# Editing a minibinder against cyclic pyranopterin monophosphate synthase

The target, cyclic pyranopterin monophosphate synthase from Syntrophomonas wolfei subsp. wolfei: MNFTHINEQGYARMVDVSSKNDSERIAIAQAIVKMQPETMGKIRDGAIKKGDVLGVAQIAGIMGAKQTSALIPMCHPLNLTSVNLEFAFDEVNASIIIEAEVKTTGKTGVEMEAITAVSVAALTIYDMSKAVDRWMEITDIKLLEKSGGKSGHLVRD

The starting binder, 63 residues long: MSFSPEERSKLEKRARKLLDLGGNVDYDKFSDDTLWKVARALKKQANANGDDDDDDDDDDDDD

Computed backbone of the complex, before any changes:
Amino acid sequence: MNFTHINEQGYARMVDVSSKNDSERIAIAQAIVKMQPETMGKIRDGAIKKGDVLGVAQIAGIMGAKQTSALIPMCHPLNLTSVNLEFAFDEVNASIIIEAEVKTTGKTGVEMEAITAVSVAALTIYDMSKAVDRWMEITDIKLLEKSGGKSGHLVRD
Amino acid sequence: MSFSPEERSKLEKRARKLLDLGGNVDYDKFSDDTLWKVARALKKQANANGDDDDDDDDDDDDD
């Protein structure tokens, strides 16, 4: 079904079909792993016996993003086009800051995929480091930014 | 666990293909044991998702 379009120039438009079509969806999420300063130093220096903590956490985060619909019952499967994780050391607070950016082309946002990515990466840092730091804390799992869809571009304050 | 350079290269290529995303992962930092465990986890995930169309049978044709 089609109609004459009216847009910002006075054209009638057949809006609903194009607004229901695929668009690029992006989400950025964060998690923080608090630890002892000595533990953070070992991770930075590659001194954890189980191997490269951040490299494995990076892979685990990507795997987690891809598995979101298997773990979160109301999430639909999505074909992700990009999953990128970055890690930063916060020397003042003795913590590792995890950020994940997830992209797809589709009708559904990827907020849960980004949140799952940072969560699984954080769990992996915990698991690989727990022999040297029993009481790490995973905290501040949150959405930082999203774009695409009807709500447009949103950034957390 | 220890791999020949050829075995390691094949395993890394397979892991990278199964991951399919995250092109900035530095596999050179992994020990052979870690790389093997990561590749195994990726294969297990791919099987559970029904993504069984990987090319694990034909990767040495470049020789």
């Amino acid at each position: 079904m089609n109609f004459t379009h009216i847009n910002e120039q006075g054209y009638a438009r057949m809006v609903d079909v194009s607004s229901k079509n695929d668009s690029e969806r992006i989400a950025i999420a964060q998690a923080i792993v608090k630890m002892q300063p000595e533990t953070m130093g070992k991770i930075r220096d590659g001194a954890i016996k189980k191997g490269d903590v951040l490299g494995v956490a990076q892979i685990a985060g990507i795997m987690g993003a891809k598995q979101t619909s298997a773990l979160i019952p109301m999430c639909h499967p999505l074909n992700l086009t990009s999953v990128n994780l970055e890690f930063a050391f916060d020397e003042v607070n003795a913590s590792i800051i995890i950020e994940a950016e997830v992209k797809t082309t589709g009708k559904t946002g990827v907020e849960m995929e980004a949140i799952t990515a940072v969560s699984v990466a954080a769990l992996t840092i915990y698991d690989m480091s727990k022999a040297v730091d029993r009481w790490m804390e995973i905290t501040d799992i949150k959405l930082l930014e999203k774009s695409g869809g009807k709500s447009g571009h949103l950034v957390r304050d | 666990m220890s791999f020949s350079p050829e075995e390691r290269s094949k395993l890394e290529k397979r892991a990278r293909k199964l991951l399919d995303l995250g092109g900035n992962v530095d596999y050179d930092k992994f020990s052979d044991d870690t790389l093997w465990k990561v590749a195994r986890a990726l294969k297990k995930q791919a099987n559970a998702n029904g993504d069984d169309d990987d090319d694990d049978d034909d990767d040495d044709d470049d020789d």

The target site has a helical face, where hydrophobic V56, I59, I62 and M63 sit among G55, Q58, K66 and Q67. Loop residues K50, D52 and L80 and a strand running from T81 to V83 complete it.

Every structure here is computed, and every binding outcome is inferred from those models rather than measured. Each mutant is built on and compared with the current lead, initially the starting binder. Edited positions always belong to the binder.

## Mutant 1

The edit is L to A at position 42, in helix 2, where leucine rests against target M63. Predicted binding is severely impaired. Alanine hardly reaches M63, which suggests this position needs more hydrophobic bulk.

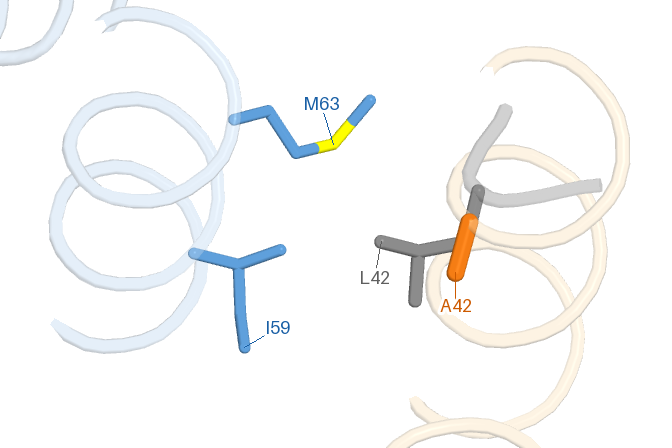
L to A at position 42 near target I59 and M63, with the old side chain gray, the new one orange and target residues blue. Dashes in these pictures mark polar contacts in a single prediction; only those that persist from model to model count as bonds in the text.

## Mutant 2

Helix 2 takes Q to N at position 45 and N to D at position 49. Binder Q45 touches target M63 and Q67, and binder N49 hydrogen-bonds to that Q67. The pair is likely a setback. Both replacements keep those contacts, leaving no clear local explanation.

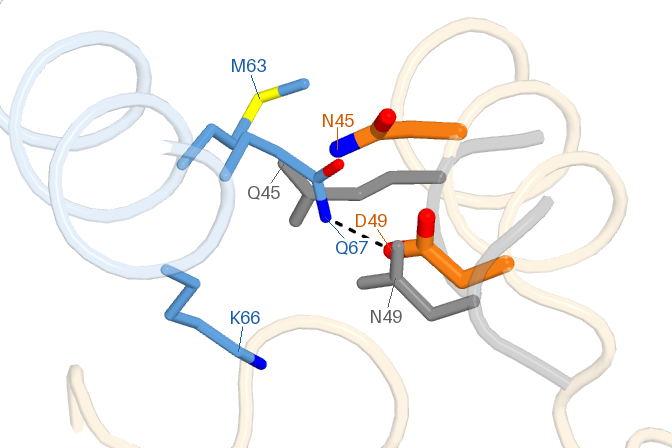
Q to N at position 45 and N to D at position 49, with target M63, K66 and Q67.

## Mutant 3

This combines L to G at position 21, W to L at position 36 and Q to V at position 45. The binder's loop residue L21 lies against target K66, L80 and T81, the tryptophan has no steady contact, and the glutamine meets target M63 and Q67.

What these edits do, basically, is sharply reduce predicted binding. Glycine trades side-chain packing for a backbone hydrogen bond to target V83, and valine loses target M63. Either loss could contribute.

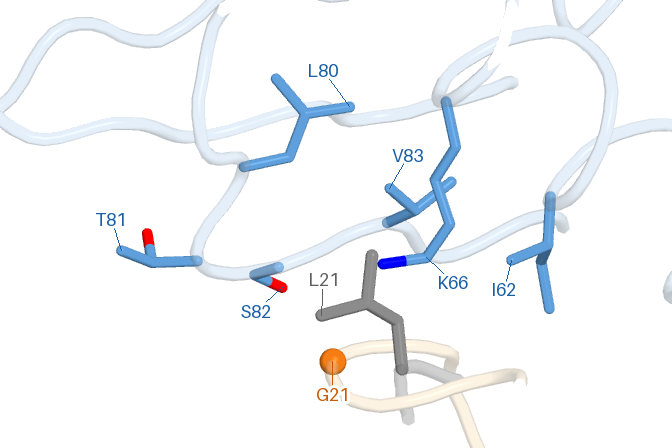
L to G at position 21, with target K66 and L80 to V83.

## Mutant 4

The edits are L to F at position 21, beside target K66, L80 and T81, and F to L at position 30, a loop residue touching target G55 and I59. The models' verdict: probably a worse binder.

The new ring also reaches target I62, S82 and V83, while binder L30 shifts to target D52. Leaving hydrophobic I59 may be costly, but neither edit is isolated.

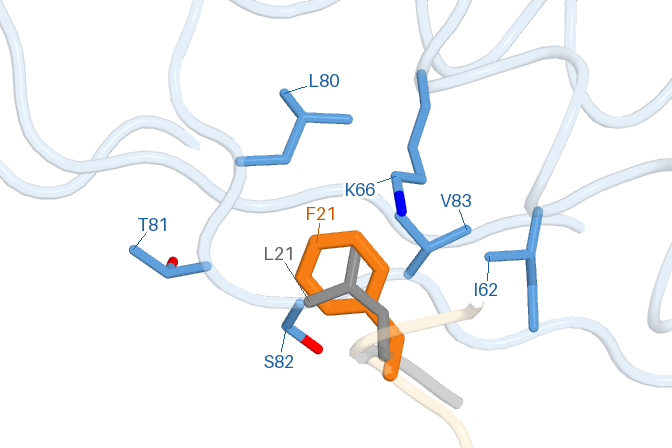
L to F at position 21, with target I62, K66 and L80 to V83.

## Mutant 5

Here we have L to V at position 19, L to N at position 21 and T to H at position 34. Binder L19, in helix 1, contacts target I59 and I62. Position 21 meets target K66, L80 and T81, and the threonine grazes target V56.

If these edits were made, binding would be expected to suffer badly. Histidine gains contacts with target K50 and V56, but valine loses target I59 and asparagine packs only against target T81. The lost hydrophobic contact plausibly outweighs the gain.

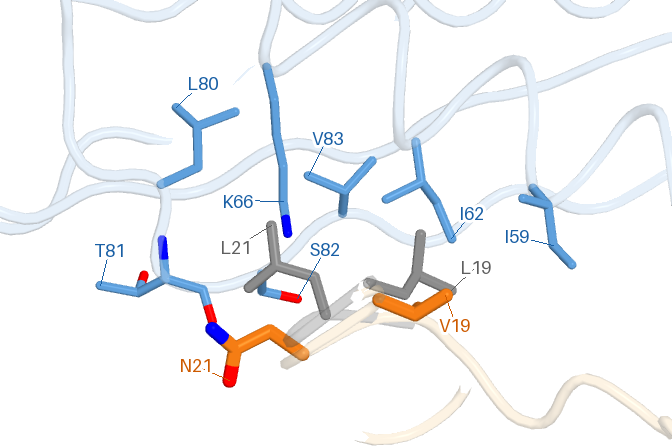
L to N at position 21 and L to V at position 19, with target I59, I62, K66 and T81.

## Mutant 6

This one makes D to K at position 20, F to L at position 30 and N to L at position 49. The aspartate skims target K66, the phenylalanine covers target G55 and I59, and the asparagine hydrogen-bonds to target Q67.

The variant gains predicted affinity and becomes the current lead. Binder L49 leans on target K66, and binder Q45 now hydrogen-bonds to target Q67, while positions 20 and 30 make little or no contact. Leucine may suit lysine's hydrocarbon stem, but the credit belongs to the set.

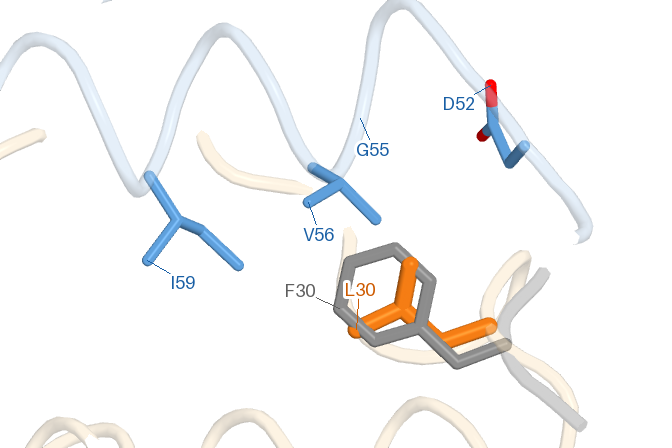
F to L at position 30, with target D52, G55, V56 and I59.

## Mutant 7

The edits are L to I at position 19, L to F at position 21 and A to I at position 41. Both leucines contact target I62 and K66, and the alanine, in helix 2, just brushes target M63.

Modelled binding is greatly impaired. All three replacements add packing, while hydrogen bonds from binder T34 and Q45 to target K50 and Q67 disappear. The isoleucines may fit their helices poorly, though the contacts don't establish that.

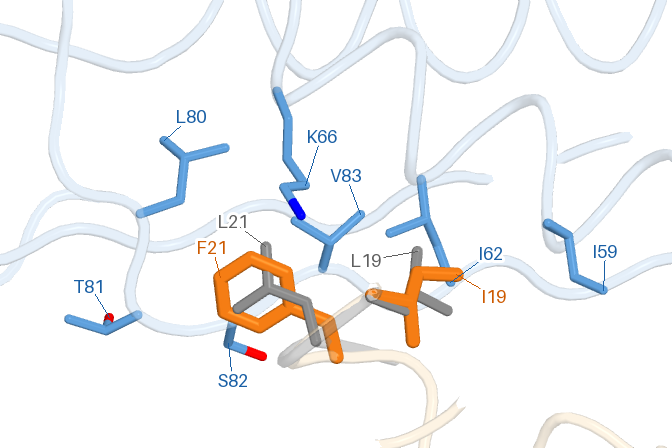
L to F at position 21 and L to I at position 19, with target I59, I62, K66 and V83.

## Mutant 8

L to F at position 21 comes with K to E at position 37. The leucine touches target I62, K66, L80 and T81, and the helix 2 lysine has no steady target partner.

This is likely a wash, and the current lead stays. The ring adds target S82 and V83, so a wider footprint need not mean a better design.

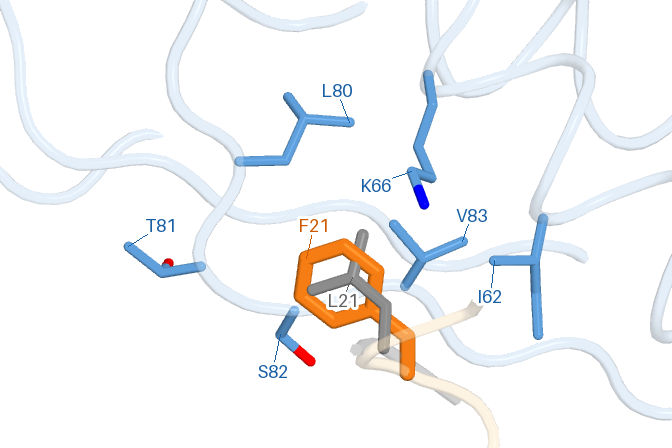
L to F at position 21, with target I62, K66 and L80 to V83.

## Mutant 9

The edit is L to I at position 42, which sits against target M63. What it does is boost predicted binding slightly, making this the current lead. Isoleucine contacts target I59 instead. Since the size is unchanged, its branching probably suits this hydrophobic patch a little better.

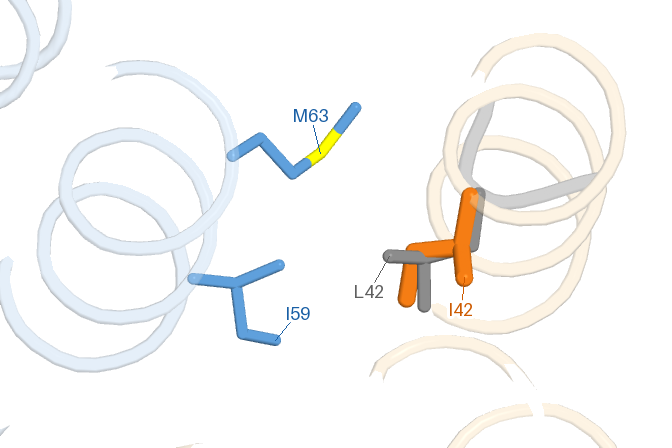
L to I at position 42, with target I59 and M63.

## Mutant 10

L to A at position 21 is paired with K to E at position 37. The leucine now spans target I62, K66 and L80 to V83, while the lysine has no lasting contact.

The computed verdict: probably a worse binder. Alanine retains only target S82 and V83. Lost packing is the likelier cause, since the glutamate also appears in neutral mutant 8.

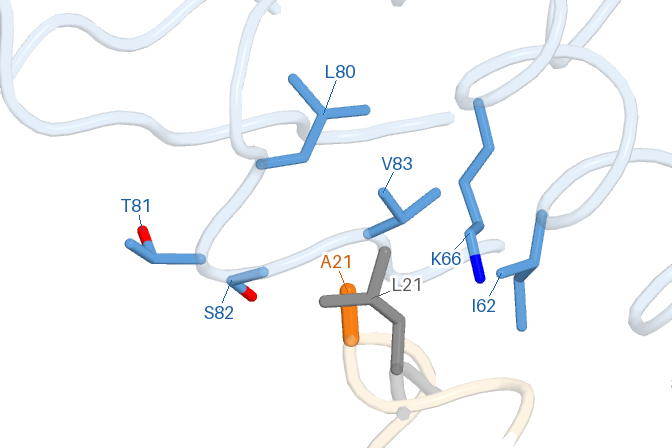
L to A at position 21, with target I62, K66 and L80 to V83.

## Mutant 11

L to D at position 21 alone replaces the leucine among target I62, K66 and L80 to V83. If it were made, the models predict that binding would be compromised. Aspartate touches target I62 and makes a backbone bond to target V83, but loses the other packing. A short, charged group seems ill suited to this largely nonpolar spot.

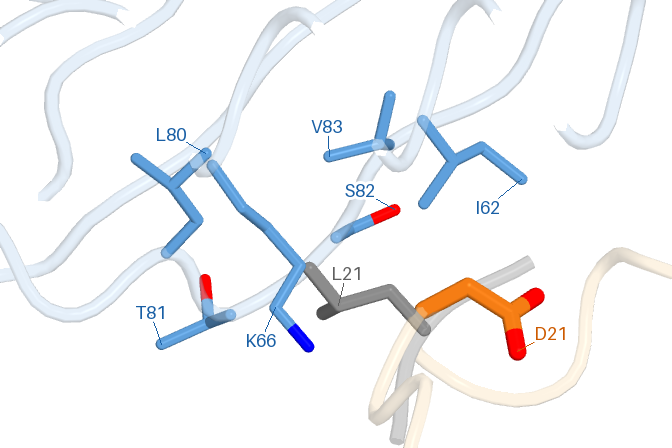
L to D at position 21, with target I62, K66 and L80 to V83.

## Mutant 12

The edits are L to W at position 19 and Q to L at position 45. The leucine touches target I62, and the glutamine contacts target Q67 and hydrogen-bonds to the backbone of target M63.

This variant loses much of its predicted affinity. It cannot be placed reliably on the target, so there are no contacts to read. Crowding by tryptophan and loss of glutamine's hydrogen bond are both possible causes.

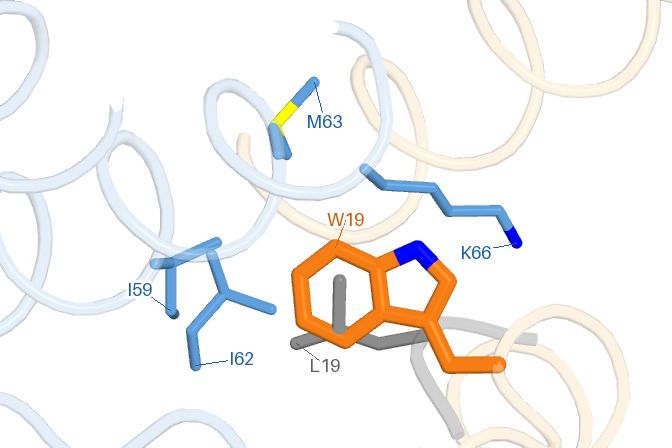
L to W at position 19, with target I59, I62, M63 and K66.

## Mutant 13

L to Q at position 19 joins L to K at position 21. Both leucines meet target I62 and K66, and the second also covers target L80 to V83.

Predicted binding is heavily impaired. Glutamine still touches target I62 but loses the backbone bond to target K66, and lysine's packing shrinks to target L80 and T81. Polar groups probably replace these leucines poorly.

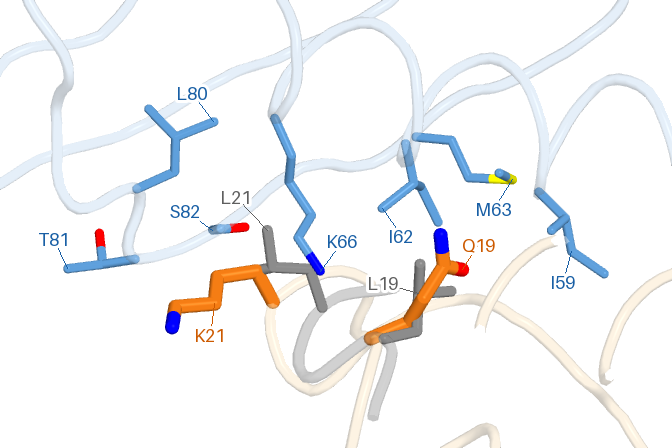
L to K at position 21 and L to Q at position 19, with target I62, K66, L80 and T81.

## Mutant 14

This combines L to W at position 18, I to M at position 42 and Q to F at position 45. The old residues respectively make a backbone bond to target K66, touch target I59 and hydrogen-bond to target M63.

The set is likely a major setback. The first two contacts survive, but phenylalanine cannot make the hydrogen bond, and binder Y27 and L49 lose their packing. The added bulk may unsettle the fit.

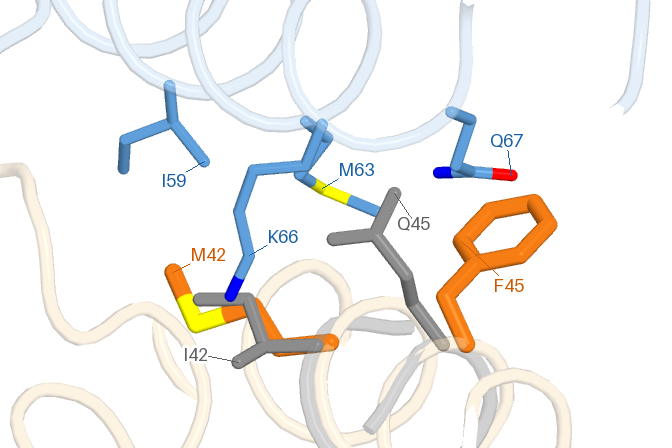
Q to F at position 45 and I to M at position 42, with target I59, M63, K66 and Q67.

## Mutant 15

L to F at position 21 comes with D to K at position 61. The leucine contacts target I62, K66 and L80 to V83, and the aspartate, in the acidic tail, has no steady target contact.

What the pair does is nudge predicted binding up, and it becomes the current lead. The ring keeps leucine's partners, binder L19 regains target I59, and the lysine finds no partner. Given mutant 8, the ring cannot take sole credit.

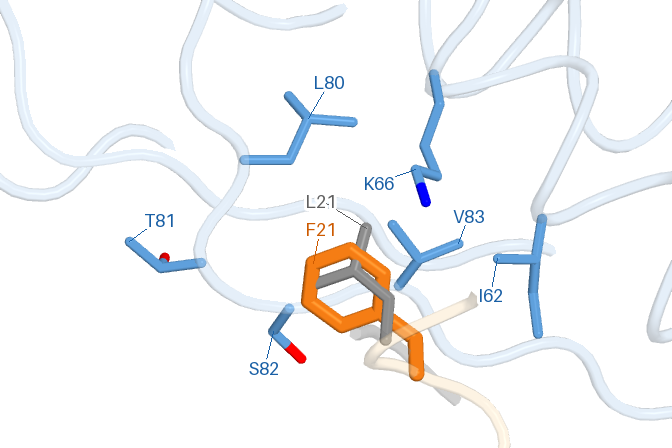
L to F at position 21, with target I62, K66 and L80 to V83.

## Mutant 16

The edit is L to Q at position 49, where leucine leans on target K66. The prediction: probably a neutral change, so leucine stays. Glutamine hydrogen-bonds to target Q67 and the backbone of target K66, which may offset the lost packing.

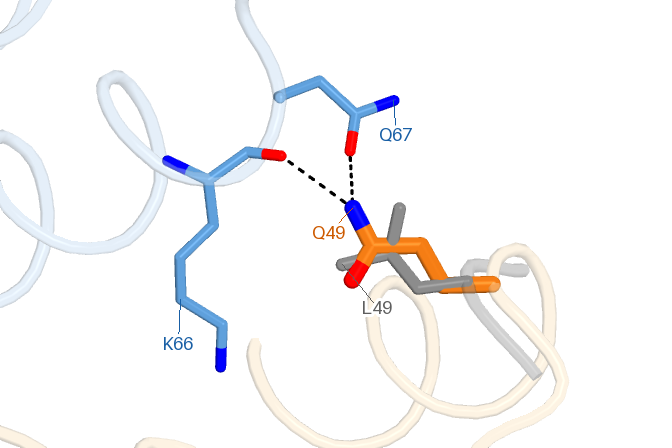
L to Q at position 49, with target K66 and Q67.

## Mutant 17

Q to N at position 45 shortens the side chain that hydrogen-bonds to target Q67 and the backbone of target M63. With this edit, binding would be expected to weaken. Asparagine keeps both partners, but bonds to Q67 through its own backbone. Glutamine's extra carbon probably allows better geometry.

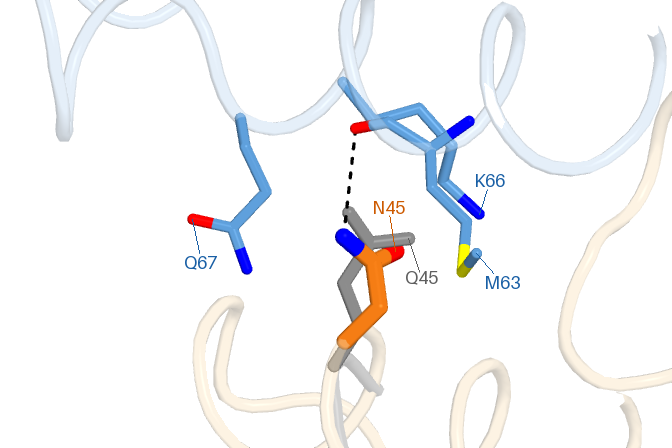
Q to N at position 45, with target M63, K66 and Q67.

## Mutant 18

Helix 2 takes V to I at position 38 and I to M at position 42. Both old residues touch target I59, and the valine also meets target V56.

The variant loses predicted affinity. Position 38 keeps its partners, but methionine moves to target M63, and binder Y27 also leaves target I59. Poorer coverage of I59 may be responsible.

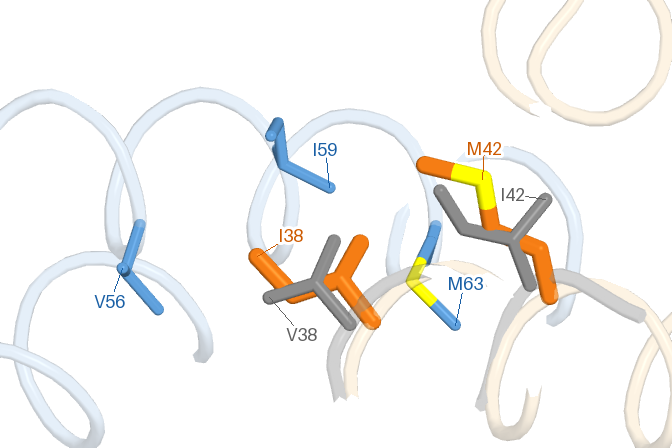
V to I at position 38 and I to M at position 42, with target V56, I59 and M63.

## Mutant 19

F to V at position 21 replaces the ring spanning target I62, K66 and L80 to V83. Predicted binding is roughly preserved, and phenylalanine stays. Valine still touches target K66, L80, T81 and V83, apparently enough for this spot.

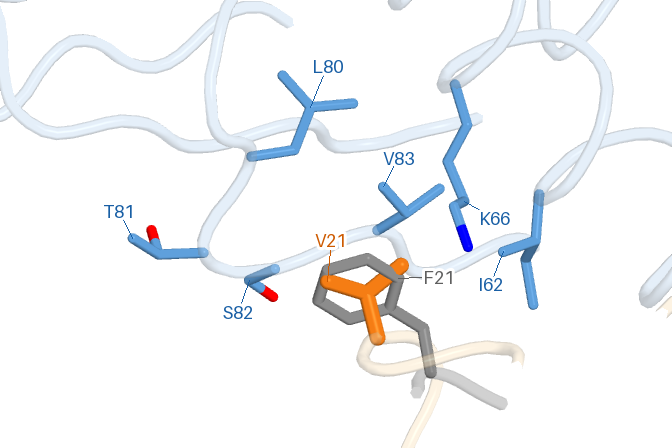
F to V at position 21, with target I62, K66 and L80 to V83.

## What this target wants

The best design overall is mutant 15: MSFSPEERSKLEKRARKLLKFGGNVDYDKLSDDTLWKVARAIKKQANALGDDDDDDDDDDKDD

It carries K20, F21, L30, I42, L49 and K61 from mutants 6, 9 and 15. It is predicted to bind far better than the start, with a confidently modelled interface.

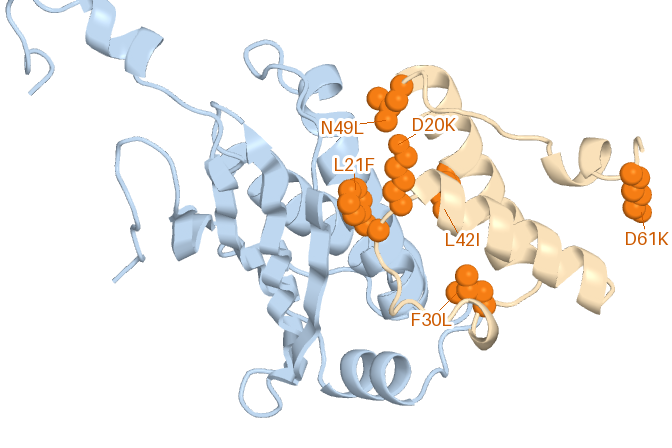
The final complex, with the target pale blue, the binder pale orange and side chains that differ from the start as orange spheres.

The predictions favor hydrophobic coverage of target V56, I59 and I62, supplied by binder L19, V25, Y27, V38 and I42. At position 42, isoleucine slightly beats leucine, and alanine does far worse. Leucine is the safest choice at position 19, although its replacements are only tried alongside other edits.

At binder position 21, facing target K66 and L80 to V83, they favor phenylalanine, leucine or valine. Position 45 prefers glutamine, which hydrogen-bonds to target M63 and Q67, while position 49 accepts leucine or glutamine. The backbones of binder L18 and L19 also hydrogen-bond to target K66.

The models argue against tiny, polar or charged residues at position 21, a shorter amide at 45, and combinations that put tryptophan at 18 or 19 or methionine at 42. They appear to reward a good fit more than simply adding contacts.